The target was a 4Fe-4S Wbl-type domain-containing protein from Desulfobacterales.

Target sequence: MTDRKGARPFCFGKLECVFPMGSQGFRETPESCFPCIFRVECLRSAMDQVEGLTVREETVDRAYSCGVIGFWARWSKKKSLRQEMEKRHREKKSKS

Starting nanobody (VHH) binder, numbered sequentially rather than by an antibody scheme: EVQLVESGGGLVQAGGSLRLSCVASGITDDYYLQAWYRQPPGNERDWVATILDDLTAYADSVKGRFTVSRDNAKNTLYLQMNSLEPEDTATYYCWDLLYMIWGQGTLVTVSS

All structures and outcomes described here were computed, and none has been tested in the laboratory.

The first variant was D54S/W95Y/Y99N. In the starting binder, Asp54 of CDR2 formed a salt bridge with target Lys77, while in CDR3 Trp95 lay against target Phe34, and Tyr99 touched target Val40 and made a backbone hydrogen bond to Arg39. Predicted binding was stronger, and this variant became the parent sequence. Tyr95 kept the Phe34 contact and added a hydrogen bond to target Thr29, whereas Ser54 and Asn99 only grazed the target. Elsewhere, binder Leu33 reached target Met47 and binder Tyr37 hydrogen-bonded to target Glu28, although binder Tyr32 lost contacts. The gain could not be assigned to any one substitution.

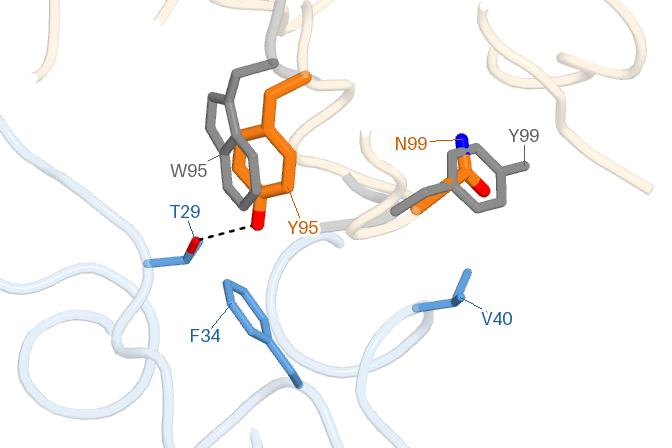
W95Y and Y99N near target Thr29, Phe34 and Val40, with old side chains in gray, new ones in orange and target residues in blue. Dashes in these pictures mark polar contacts in a single prediction; a bond that most other predictions lack is treated as absent in the text.

A57S/L98I/M100E altered binder Ala57 in CDR2, which rested on target Phe26 and Arg62, and two CDR3 residues: Leu98, against target Leu43 and Arg44, and Met100, against target Thr29, Cys33 and Arg39. The combination was computed to be highly unfavorable, and no reliable binding mode emerged. Added polarity at two nonpolar contacts or the altered branching at position 98 could have been responsible.

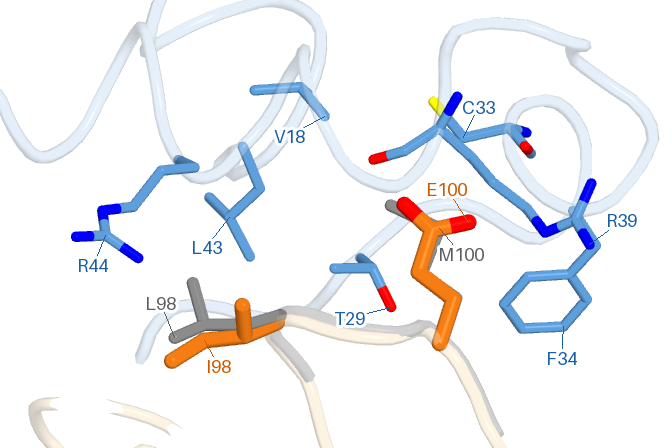
M100E and L98I laid onto the parent's pose, near target Thr29, Phe34, Arg39, Leu43 and Arg44.

T56D replaced a CDR2 threonine that only brushed target Thr59, Ala63 and Val68. Predicted binding was essentially unchanged, and the parent sequence was kept. Asp56 lay against Val68 but formed no salt bridge, consistent with a peripheral position where a small acidic side chain cost little and added little.

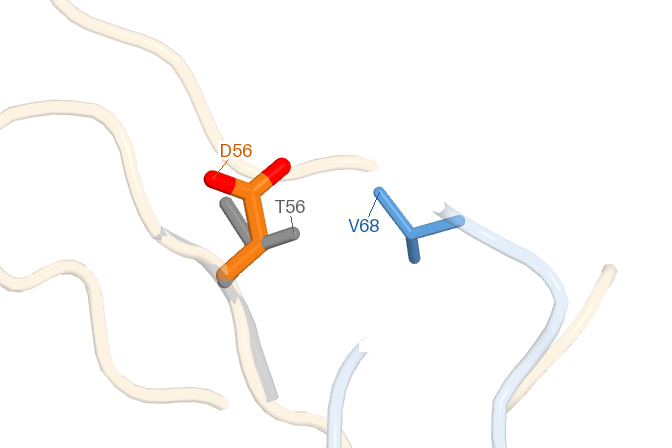
T56D beside target Val68.

In L97D, the CDR3 leucine that contacted Phe19, in a target loop, became aspartate. Predicted binding was much weaker, and the binder could not be placed with confidence. A carboxylate is costly to strip of water, and the face of a phenyl ring probably offered nothing in return.

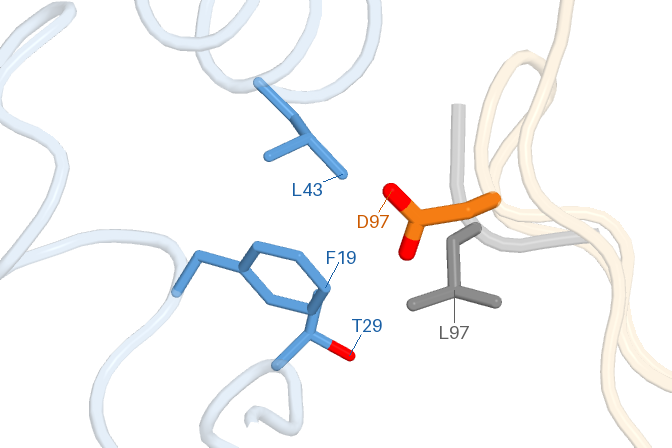
L97D laid onto the parent's pose, near target Phe19, Thr29 and Leu43.

L52M/Y95S/L98D changed binder Leu52 of CDR2, which leaned on target Arg56, together with Tyr95 (at target Thr29 and Phe34) and Leu98 (at target Leu43 and Arg44). These substitutions were computed to be unfavorable. The binder shifted, with Met52 touching target Arg56, Thr59 and Leu81, Asp98 pairing with Arg56, and Ser95 making no stable contact. Binder Asp29 and Asp30 lost their salt bridges to target Arg44. The new interactions apparently did not make up for the original arrangement.

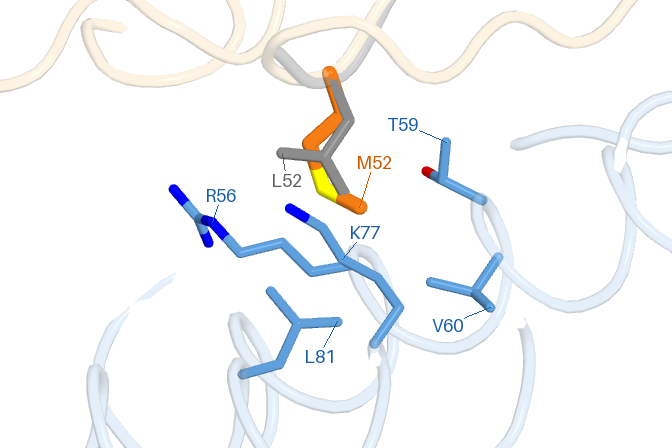
L52M with the old binder laid onto the new pose, near target Arg56, Thr59, Val60, Lys77 and Leu81.

T56K put a lysine in place of binder Thr56, at the fringe of target Thr59, Ala63 and Val68. This variant had weaker predicted binding than the parent sequence. Lys56 made only glancing contact with Thr59 and Ala63, which did not explain the loss. Since aspartate was tolerated here, a positive charge may have been ill suited to a target surface bearing Arg56, Arg62 and Lys77.

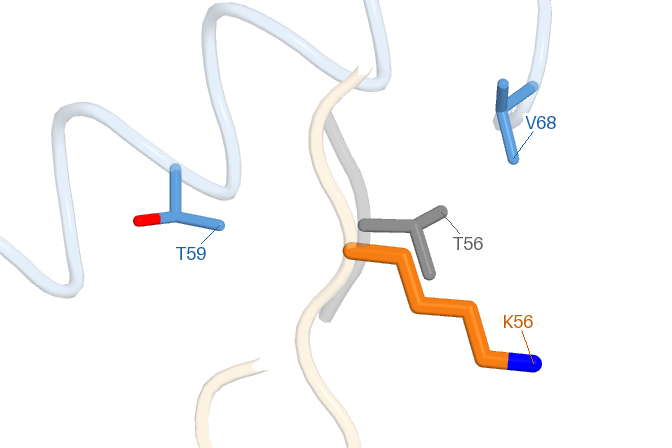
T56K near target Thr59 and Val68.

L52I/Y95G/L98E again replaced binder Leu52, Tyr95 and Leu98, the partners of target Arg56, of Thr29 and Phe34, and of Leu43 and Arg44, respectively. The result was computed to be strongly unfavorable, with no dependable pose. Glycine left no side chain to cover Phe34, and glutamate would have brought a charge close to Leu43, but neither effect could be separated from that of Ile52.

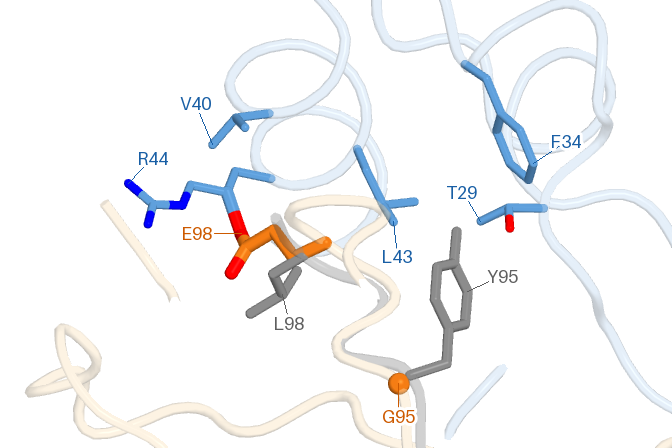
L98E and Y95G near target Thr29, Phe34, Val40, Leu43 and Arg44.

Y31F/Y95W/N99Y removed the hydroxyl from CDR1 Tyr31, which lay against target Arg44. It also restored the starting residues in place of Tyr95, at target Thr29 and Phe34, and Asn99, which skimmed target Arg39 and Val40. Predicted binding became weaker. The binder settled in a different position, with Phe31 against target Arg56, Thr59 and Lys77, Tyr99 against Phe19 and Leu43, and Trp95 just reaching Cys66. Losing the contacts of binder Leu33 with target Met47 and binder Tyr37 with target Glu28 may have contributed.

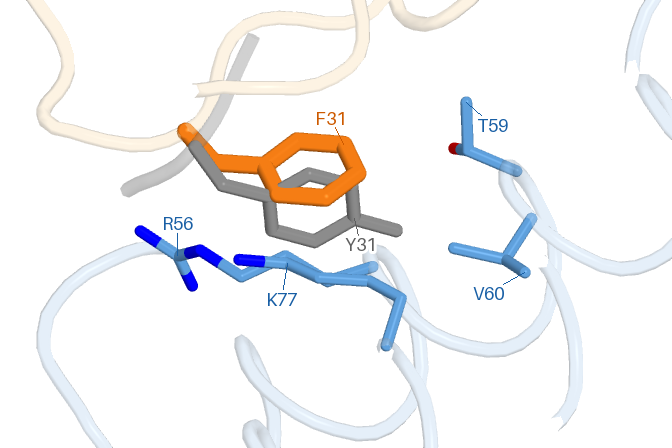
Y31F with the old binder laid onto the new pose, near target Arg56, Thr59, Val60 and Lys77.

Y95W alone exchanged the binder tyrosine that touched target Phe34 and hydrogen-bonded to Thr29 for a larger ring. The substitution was computed to be unfavorable. Trp95 retained Phe34 but not the hydrogen bond. Target Arg44 also changed partners, losing binder Asp30 and Tyr31 and gaining hydrogen bonds with Asn99 and the Leu98 backbone. The indole may have been too bulky for this site.

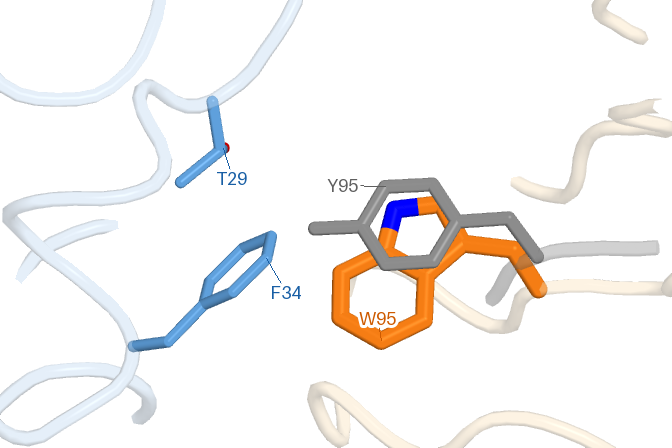
Y95W near target Thr29 and Phe34.

L98S shortened the CDR3 side chain that lay along Leu43 and Arg44 on a target helix. Predicted binding was far weaker, and no well-defined complex was obtained. Serine is small and polar, and probably could neither cover that surface nor support the loop as leucine did.

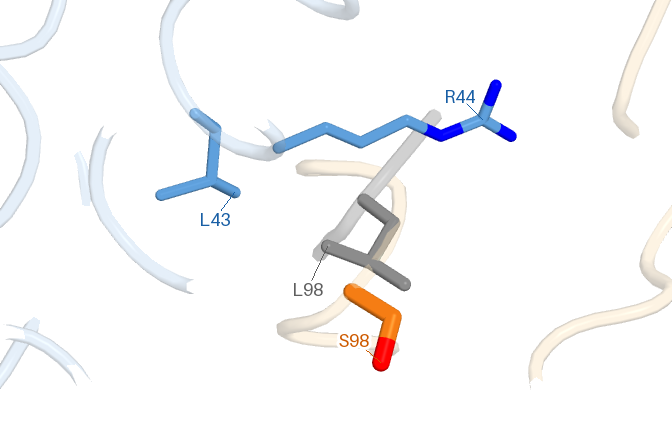
L98S near target Leu43 and Arg44.

With A57W, the binder methyl group lodged against target Phe26 and Arg62 gave way to an indole. This was computed to be very unfavorable, leaving the binder's position uncertain. A site filled by alanine most likely had no room for tryptophan, however well a ring might otherwise stack with phenylalanine or arginine.

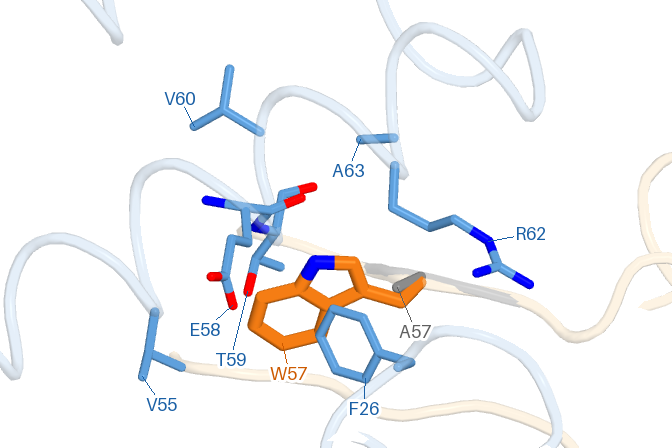
A57W laid onto the parent's pose, near target Phe26, Thr59, Arg62 and Ala63.

Y95L placed an aliphatic side chain where binder Tyr95 met target Phe34 and Thr29. The variant showed stronger predicted binding and was adopted as the parent sequence. Leu95 kept the Phe34 contact without the Thr29 hydrogen bond, which was therefore dispensable. Binder Met100 took over target Leu43 from Leu98, and target Arg44 traded binder Asp30 and Tyr31 for hydrogen bonds with Asn99 and the Leu98 backbone. Because the same exchange at Arg44 had accompanied Y95W, it could not by itself explain the gain. A compact hydrophobic side chain probably fitted against Phe34 better than either ring.

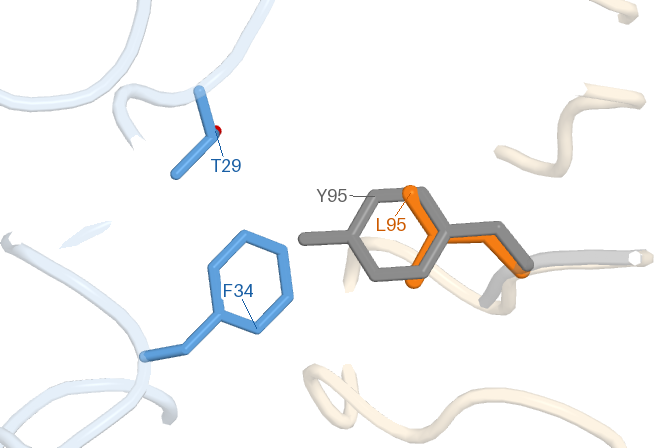
Y95L near target Thr29 and Phe34.

L98E was made in the new parent sequence, where binder Leu98 engaged the target through a backbone hydrogen bond to Arg44. Predicted binding was much weaker, and the model found no convincing arrangement. A backbone bond need not depend on the side chain, and glutamate might have paired with Arg44, so the contacts did not account for this. Together with L98S, it suggested that leucine helped to shape CDR3 or shield the neighboring hydrophobic surface.

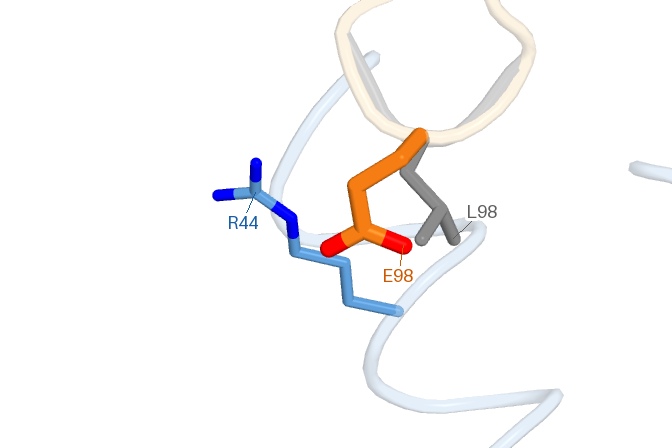
L98E laid onto the parent's pose, beside target Arg44.

S54D/L95W/M100G changed binder Ser54, which scarcely reached target Lys77, Leu95, against target Phe34, and Met100, which spanned target Thr29, Phe34, Arg39 and Leu43. The set was computed to be markedly unfavorable. Asp54 recovered the salt bridge with Lys77 and Trp95 still touched Phe34, but Gly100 offered only a backbone hydrogen bond to Arg39, and binder Tyr37 lost target Glu28. The salt bridge apparently could not offset the missing methionine side chain, the bulkier residue 95, or both.

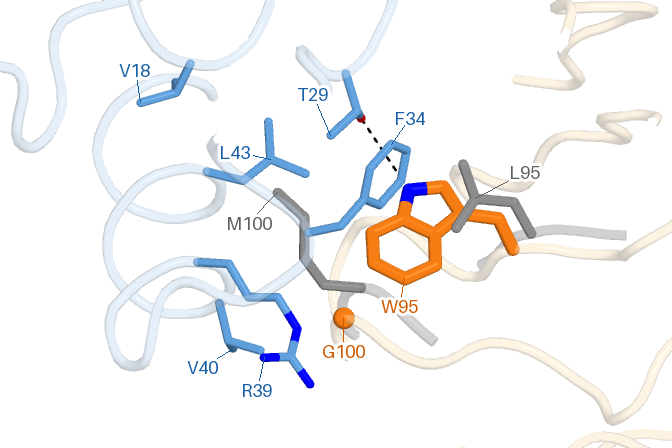
M100G and L95W near target Thr29, Phe34, Arg39, Val40 and Leu43.

L52Q introduced an amide where binder Leu52 rested on Arg56 and Thr59 of a target helix. Predicted binding was far weaker than for the parent sequence, and no trustworthy pose was found. Although both target residues are polar, leucine probably used their hydrocarbon portions, where a buried amide would lack hydrogen-bonding partners.

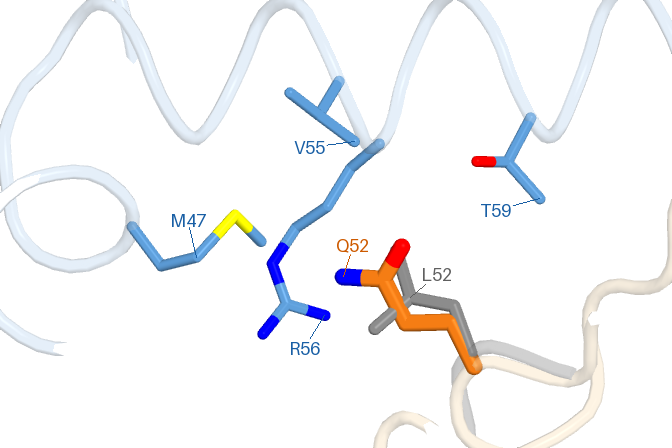
L52Q laid onto the parent's pose, near target Met47, Val55, Arg56 and Thr59.

L33V trimmed one carbon from the CDR1 leucine that bridged target Phe19 and Met47. The change was computed to be highly unfavorable. Val33 lost Met47 and only just reached Phe19, while binder Leu97 and Met100 both lost contact with target Leu43. Hydrophobicity alone was insufficient, and the length of leucine seemed necessary to hold this cluster together.

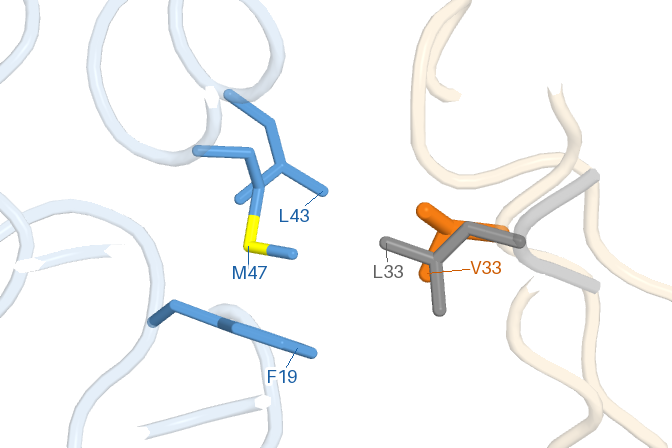
L33V near target Phe19, Leu43 and Met47.

A57D put a carboxylate on the binder alanine adjoining target Phe26 and Arg62. Much weaker binding was predicted, with no settled binding mode. The nearby arginine did not rescue the charge, probably because aspartate was too large and too polar for the space beside Phe26. As with tryptophan, the result pointed to a tight, nonpolar site.

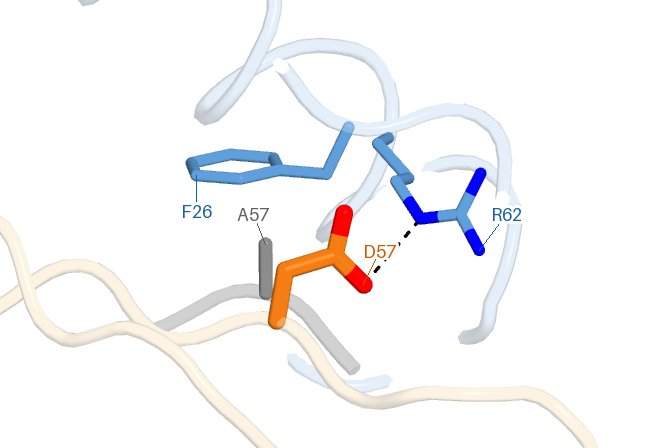
A57D laid onto the parent's pose, near target Phe26 and Arg62.

The best design was the variant obtained with Y95L, which carried D54S/W95L/Y99N relative to the start. Its predicted binding was much stronger than that of the starting nanobody, and its interface was modelled with confidence.

Final sequence: EVQLVESGGGLVQAGGSLRLSCVASGITDDYYLQAWYRQPPGNERDWVATILDSLTAYADSVKGRFTVSRDNAKNTLYLQMNSLEPEDTATYYCLDLLNMIWGQGTLVTVSS

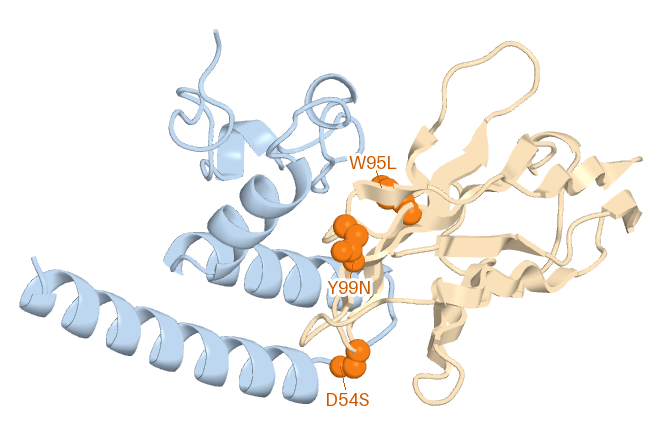
The final complex, with the target in pale blue, the binder in pale orange and side chains that differ from the start as orange spheres.

Overall, the predictions favored closely fitted nonpolar side chains over target Phe19, Phe34, Leu43 and Met47, supplied by binder Leu33, Leu95, Leu97 and Met100. Leucine was preferred to tyrosine, and tyrosine to tryptophan, at position 95, and Leu98 was favored even where only its backbone engaged the target. The support for Met100 came from its contacts and from combined substitutions only. In CDR2, the predictions favored leucine at position 52, against target Arg56 and Thr59, and the small alanine at position 57, against target Phe26 and Arg62.

Around these positions, the final model paired binder Asp29, Asp53 and Asp60 with target Arg44, Arg56 and Arg62, respectively, and had hydrogen bonds from binder Asn99 to target Arg44 and from binder Tyr37 to target Glu28. None of these was tested in isolation, and the best design did without the salt bridge to target Lys77. The predictions argued against polar or charged side chains at binder positions 52, 57, 97 and 98, even beside a target arginine, and against bulk at 57, a shorter side chain at 33 or lysine at 56.